Side-chain changes in a minibinder against a Brassica TF-B3 domain-containing protein

The binder covers a largely nonpolar surface of strands, loops and short helices on the target, a TF-B3 domain-containing protein from Brassica. It has 63 residues and three helices. All structures, and whether each change raises or lowers binding, are computed predictions that no measurement has confirmed.

Target sequence: MANSPLHSPINPHFFQPLLPGFTNHLDIPVAFFLKHLERNNKRKTAKLRSDASETTWRVEIDGQRLSDGWEDFAVGHDLRLGDIVIFRHEGELVFHVTALGPSCSEIQYGGYSDEEEDKKGKS

Starting binder: QREFDIFKKELEKLQNSFYISSPKEIRELIERFKKLIEKFSGEYRAYFKRLKGIFEGLLKEFQ

Computed backbone of the complex, before any changes:
Amino acid sequence: MANSPLHSPINPHFFQPLLPGFTNHLDIPVAFFLKHLERNNKRKTAKLRSDASETTWRVEIDGQRLSDGWEDFAVGHDLRLGDIVIFRHEGELVFHVTALGPSCSEIQYGGYSDEEEDKKGKS
Amino acid sequence: QREFDIFKKELEKLQNSFYISSPKEIRELIERFKKLIEKFSGEYRAYFKRLKGIFEGLLKEFQ
């Protein structure tokens, strides 16, 4: 890997699958936190942007977590259990967030095949 | 029920595993998704196949 593109100034990303309880807070992977966030022991405000909204969403970073304000982003984007969110760090605690389905509703195992709406096969 | 519990645990592992700063981390994630695809069936398998495709696309953007 010597002299690989790994040393270029590529915006770092992290991602999180959304698990039960995700609306209350979202954990930041420890490696990302150590590399980009740990130097600031104070509470910090992240700014989240997405292609789905013109709003800049302010979310507090408390320790290794997106906390106050994260629920508003999650509700405002109709994030659902099982979705994947991908954060691109654009510097200065600004993130571009991409949210991708499927929802966990399509992974249910109750044996119900009575849904007629074809939500399957979408991204 | 048992496969869903395993699926949930695998998602929890992914939640804490990586951040991506280079193509290397993306390639590592893709390899993990390949293994997860083999481990699951039905909609769970489809889920990991889609994740793999997403990160394969992201890999091209870093190159």

Each mutant is made from, and compared with, the working design, meaning the best binder so far. Changes are always in the binder, and only those that rank higher are kept.

1. Methionine in place of Arg50, in helix 3, leaves computed binding about level. Arginine donates a hydrogen bond to the backbone of target Gly101, while methionine, in a shifted pose, lies against target Pro102. Nonpolar contact seems to be an even trade for the polar one.

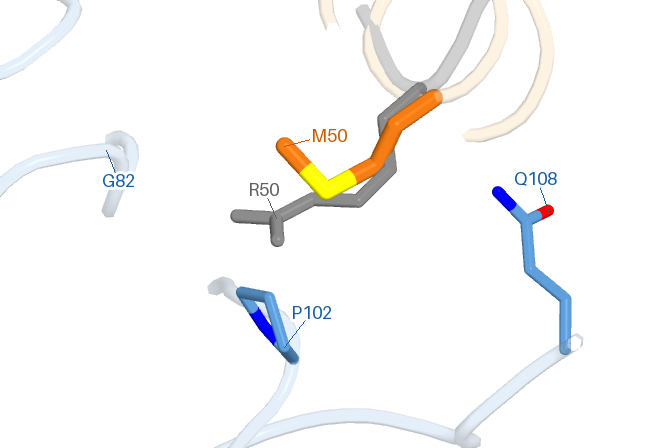
Methionine in place of Arg50 near target Gly82, Pro102 and Gln108, with the old binder laid onto the new pose (old side chain gray, new orange, target residues blue). Here and below, any dashes link polar atoms that lie close in one sampled model; some don't hold up in repeat predictions, and the text doesn't count them.

2. With valine in place of both Leu11 and Ile20, and tyrosine in place of Glu12, computed binding goes down. In the working design, Leu11 of helix 1 rests on target Pro17, Glu12 grazes target Leu19, and Ile20, in the following loop, pairs its backbone with target His13. The mutant cannot be placed reliably on the target, so its contacts offer no explanation.

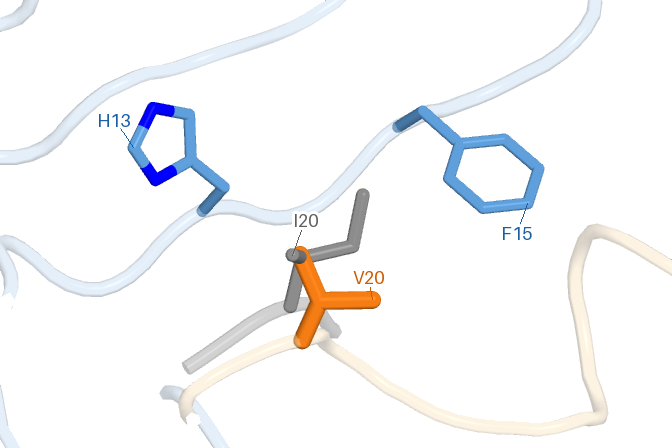
Valine in place of Ile20, with target His13 and Phe15.

3. Aspartate in place of Ile20, alone, is computed to be neutral. The backbone bond to target His13 disappears, but the binder shifts and its Gln15 forms hydrogen bonds with target Gln16 and the backbone of target Phe15. These may offset the loss.

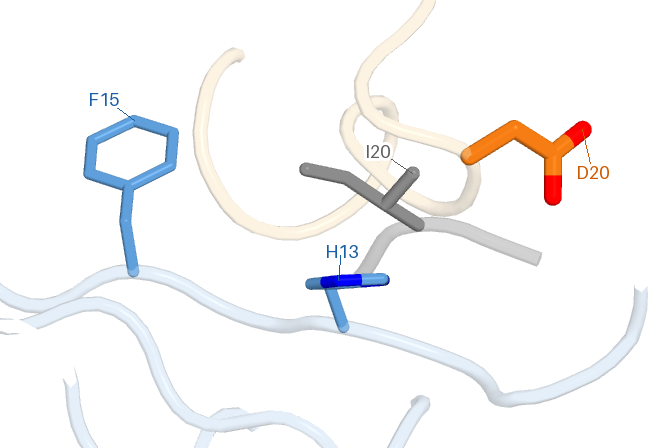
Aspartate in place of Ile20, with target His13 and Phe15.

4. Isoleucine in place of Gly53 and tyrosine in place of Phe62, both in helix 3, make little difference to computed binding. Position 53 makes no lasting contact either way. Tyr62 keeps the ring contacts with target Ile10 and His13 and adds hydrogen bonds to His13 and the Asn11 backbone, without evident gain.

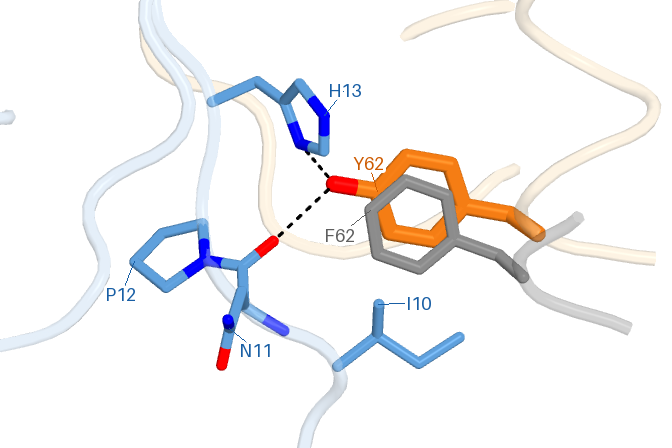
Tyrosine in place of Phe62, with target Ile10, Asn11, Pro12 and His13.

5. Valine in place of Tyr19, together with tyrosine in place of Phe62, is computed to be strongly favorable. In the loop, Val19 keeps target Ala31, Phe32 and Lys35 but gives up Pro12 and His36, while Tyr62 touches only target Ile10. The pose shifts, bringing binder Phe4 and Lys8 onto target Leu19 and binder Gln15 to the target Phe15 backbone. A smaller residue at 19 may let helix 1 settle closer, although that change is not tested alone. This mutant becomes the working design.

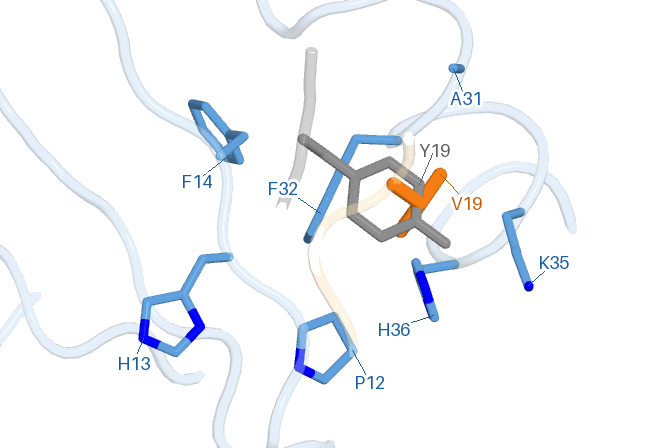
Valine in place of Tyr19, with target Pro12, His13, Phe14, Ala31, Phe32, Lys35 and His36.

6. Computed binding goes up with isoleucine in place of Gly57, and the change is kept. Neither residue has a stable contact with the target here, so the interface does not explain the gain. Glycine is a poor helix former, and replacing it may steady helix 3.

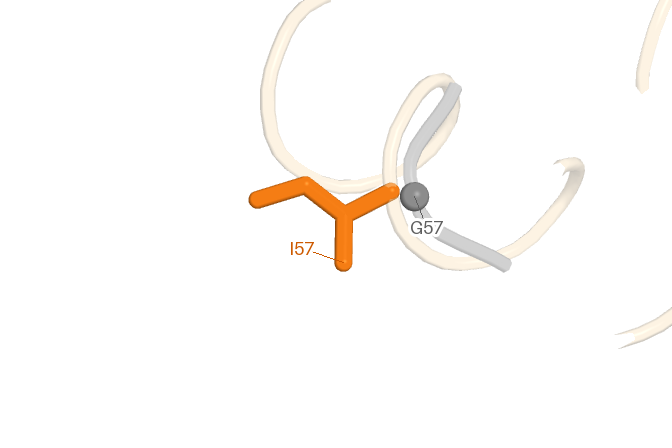
Isoleucine in place of Gly57, with no target residue close enough to be drawn.

7. Tryptophan in place of Gln63, the last residue, is computed to be strongly unfavorable. Glutamine stays clear of the target, whereas the indole reaches target Leu6 and His13. The pose shifts, binder Phe4 leaves target Leu19, and binder Gln15 and Asn16 lose hydrogen bonds to the backbone of target Phe15 and Val30. The new contact appears to come at the expense of helix 1.

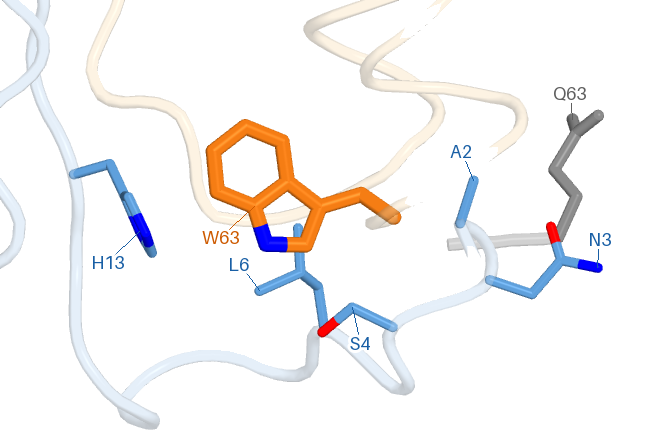
Tryptophan in place of Gln63 near target Leu6 and His13, with the old binder laid onto the new pose.

8. Isoleucine in place of Leu11 leaves computed binding essentially unchanged. It keeps target Pro17 and adds target Phe15, while binder Leu29 loses its own contact with Phe15. The two isomers seem to cover this nonpolar spot about equally well.

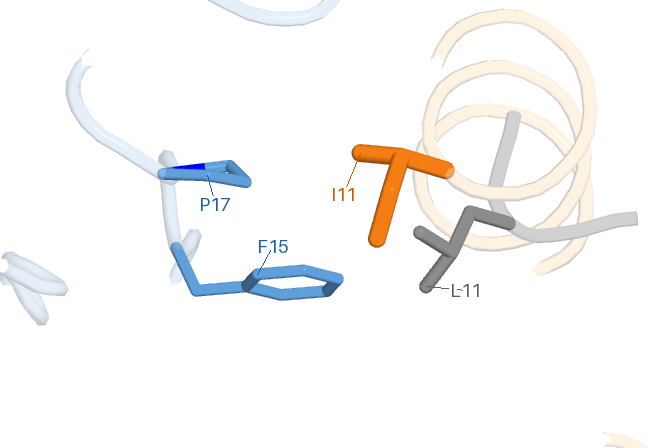
Isoleucine in place of Leu11, with target Phe15 and Pro17.

9. Tyrosine in place of Phe4, isoleucine in place of Gly53 and lysine in place of Glu56 are together computed to be favorable. Tyr4 covers target Leu19 and Pro20 as phenylalanine did, Ile53 now brushes target Cys104 and Glu115, and position 56 remains out of contact. Binder Phe7 gains target Leu19, and binder Leu11 gains target Phe15. Closer helix 1 packing or a firmer helix 3 could be responsible, but no single change can be credited. All three enter the working design.

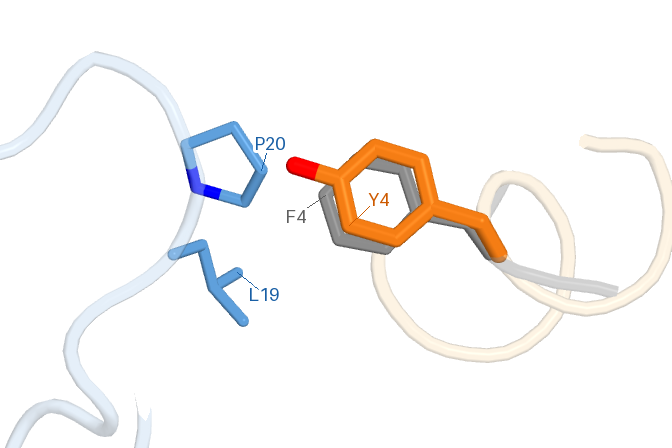
Tyrosine in place of Phe4 near target Leu19 and Pro20, with the old binder laid onto the new pose.

10. With aspartate in place of Ile20 and lysine in place of Glu38, computed binding goes down sharply. Ile20 by now lies against target His13 and Phe15. Aspartate keeps the His13 backbone pairing and forms a salt bridge with target Lys35 and a hydrogen bond with target His36, but leaves Phe15. Position 38, in helix 2, stays away from the target. As the pose shifts, binder Tyr4 and Phe7 come off target Leu19, a loss the polar bonds apparently do not repay.

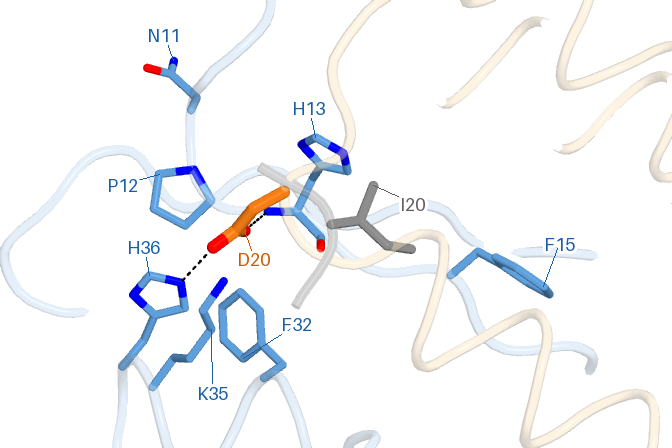
Aspartate in place of Ile20, with target Pro12, His13, Phe15, Lys35 and His36 among the residues drawn.

11. Methionine in place of Ile57 and serine in place of Leu58 are computed to be strongly unfavorable as a pair. In the current working design, Ile57 touches target Tyr112 and Leu58 touches target His13, and neither replacement holds a contact. Serine is short, polar and a weaker helix former than leucine, making it a plausible cause, but the two effects are not separated.

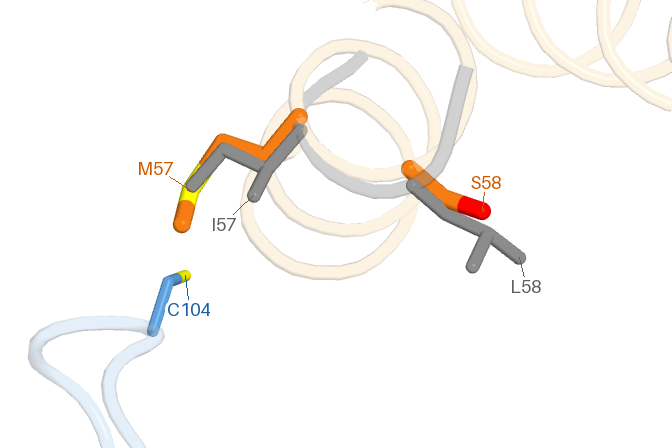
Methionine in place of Ile57 and serine in place of Leu58, with target Cys104.

12. Aspartate in place of Ile20, as the only change to the current working design, makes computed binding go down steeply. A hydrogen bond to target His36 replaces the contacts with His13 and Phe15. The binder moves, and its Leu29 and Phe33 also lose target Phe15. The same change was neutral in mutant 3, probably because the isoleucine side chain was not yet packed against the target in the starting design.

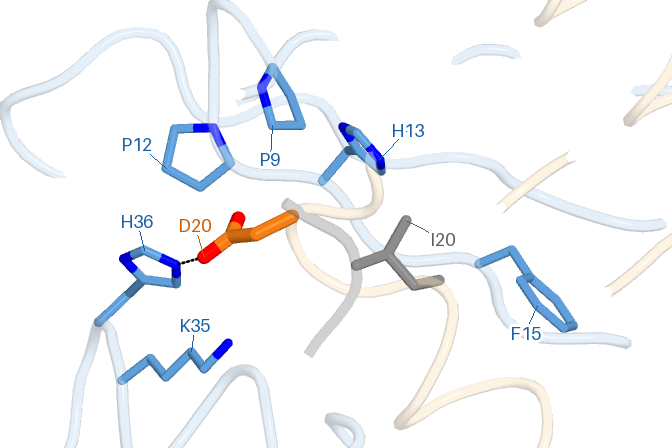
Aspartate in place of Ile20, with target Pro9, Pro12, His13, Phe15, Lys35 and His36.

13. Threonine in place of Arg50 is computed to be unfavorable. Arginine here bonds to the backbone of target Gly82 and stretches across Ile84, Pro102 and Cys104, whereas threonine reaches only Ile84. Since methionine was tolerated in mutant 1, length may matter more than charge.

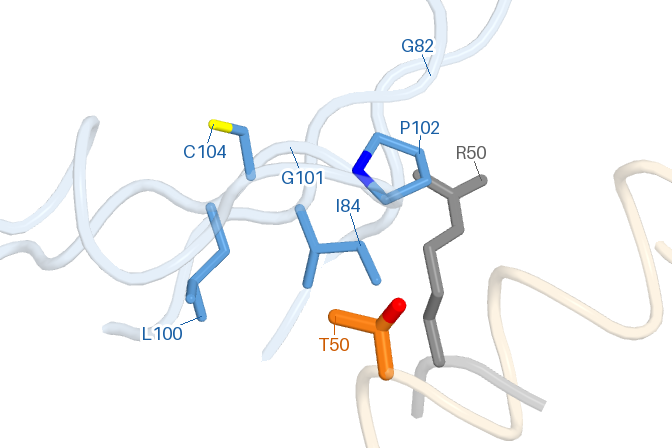
Threonine in place of Arg50, with target Gly82, Ile84, Leu100, Gly101, Pro102 and Cys104.

14. For aspartate in place of Ile20, phenylalanine in place of Leu58 and glycine in place of Glu61, computed binding goes down by a large margin. Asp20 bonds to target His13, Lys35 and His36 but leaves Phe15. Phe58 extends from target His13 to Ile86 and Arg88, and position 61, previously out of contact, just grazes Arg88. The pose shifts and helix 1 loses contacts with target Leu19 and Pro20. Asp20 alone could account for a drop this large, so the other changes are hard to judge.

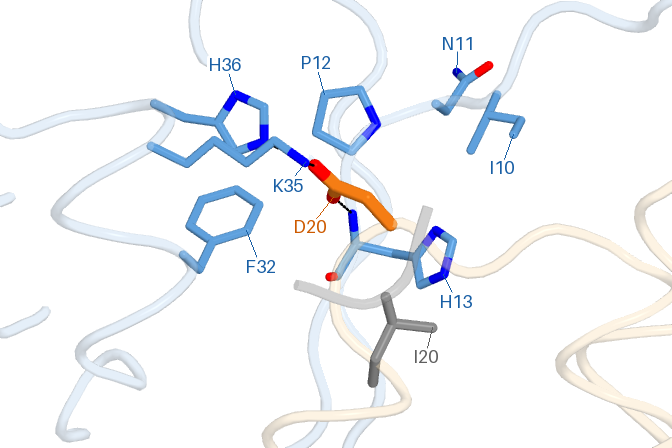
Aspartate in place of Ile20, with target Pro12, His13, Lys35 and His36 among the residues drawn.

15. Aspartate in place of Ile20, methionine in place of Arg50 and phenylalanine in place of Leu58 are computed to be unfavorable. Asp20 and Phe58 make the same contacts as in mutant 14, and binder Tyr4 and Phe7 again leave target Leu19. Met50 lies along target Ile84, Gly101 and Pro102, without arginine's bond to Gly82. The drop is smaller than with Asp20 alone, so the two hydrophobic replacements may partly compensate.

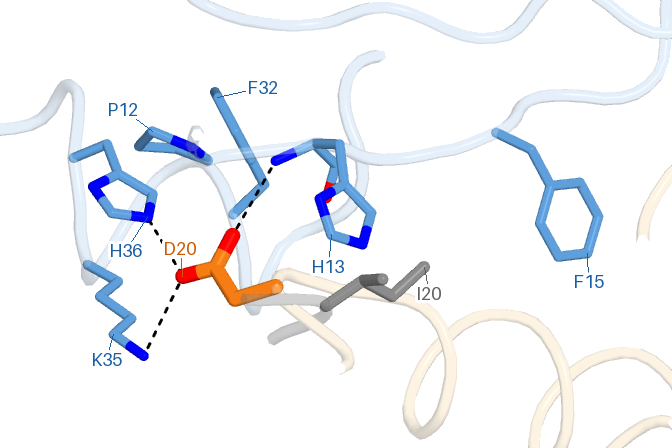
Aspartate in place of Ile20, with target Pro12, His13, Phe15, Phe32, Lys35 and His36.

16. Computed binding goes up with isoleucine in place of Tyr47, in helix 3. Tyrosine touches target Pro17, Leu19, Gly82 and Ile84 and bonds to the backbone of Leu18 and Gly82, while isoleucine retains only Pro17. The diminished contacts do not explain the gain, though the ring may have been crowded or its hydroxyl costly to bury. The working design takes on Ile47.

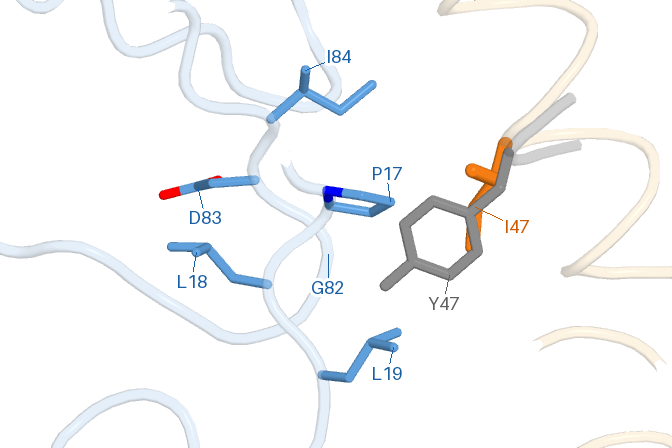
Isoleucine in place of Tyr47, with target Pro17, Leu18, Leu19, Gly82, Asp83 and Ile84.

17. Aspartate in place of Ile20, phenylalanine in place of Leu58 and glycine in place of Glu61, now alongside Ile47, are computed to be unfavorable. Asp20 trades target His13 and Phe15 for a hydrogen bond to His36. Phe58 touches only target His13, as leucine does, and position 61 makes no contact. The pose shifts and binder Tyr4 loses target Leu19 and Pro20, suggesting again that disturbing the loop dislodges helix 1.

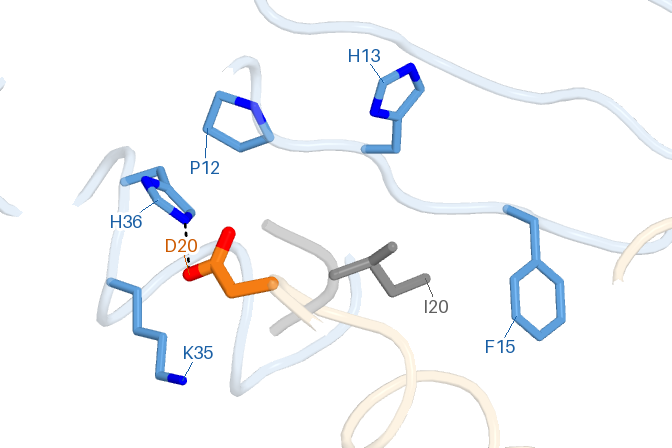
Aspartate in place of Ile20, with target Pro12, His13, Phe15, Lys35 and His36.

The best design overall is mutant 16, which carries Tyr4, Val19, Ile47, Ile53, Lys56, Ile57 and Tyr62. Its computed binding is far above that of the starting binder, and its interface is predicted with confidence.

Final binder: QREYDIFKKELEKLQNSFVISSPKEIRELIERFKKLIEKFSGEYRAIFKRLKIIFKILLKEYQ

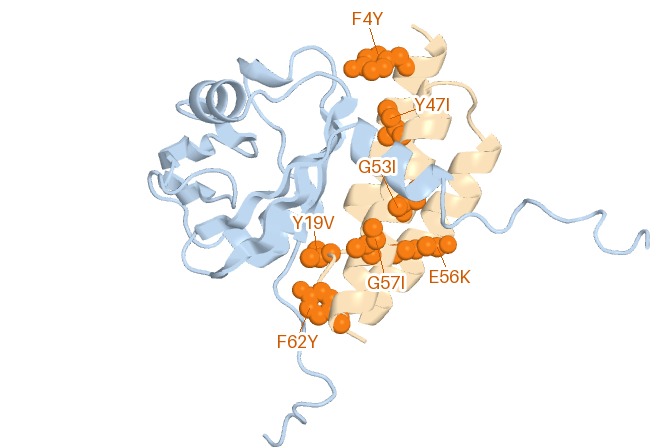
The whole final complex, with the target pale blue, the binder pale orange and the side chains that differ from the start as orange spheres.

The predictions favor nonpolar cover over target Phe15 and Pro17, supplied by binder Leu11, Ile20, Leu29, Phe33, Ile47, Leu51 and Phe55. On one side, aromatic residues at binder positions 4 and 7 meet target Leu19. On the other, binder Leu58 and Tyr62 meet target His13 and Ile10, while binder Ile54 covers target Ile84, Ile86 and Leu100. The polar anchors mostly engage the target backbone, through binder Gln15, Asn16 and Arg50 and the main chain of Ile20 and Ser21.

The favored binder has compact branched side chains at 19 and 47, a hydrophobic one at 20, a long one at 50, and isoleucine rather than glycine at 57. The predictions weigh against aspartate at 20 once that site is packed, even when it gains a salt bridge. They also disfavor threonine at 50, tryptophan at 63, and methionine at 57 combined with serine at 58. Added contacts tend not to improve computed binding when they draw helix 1 away from target Leu19.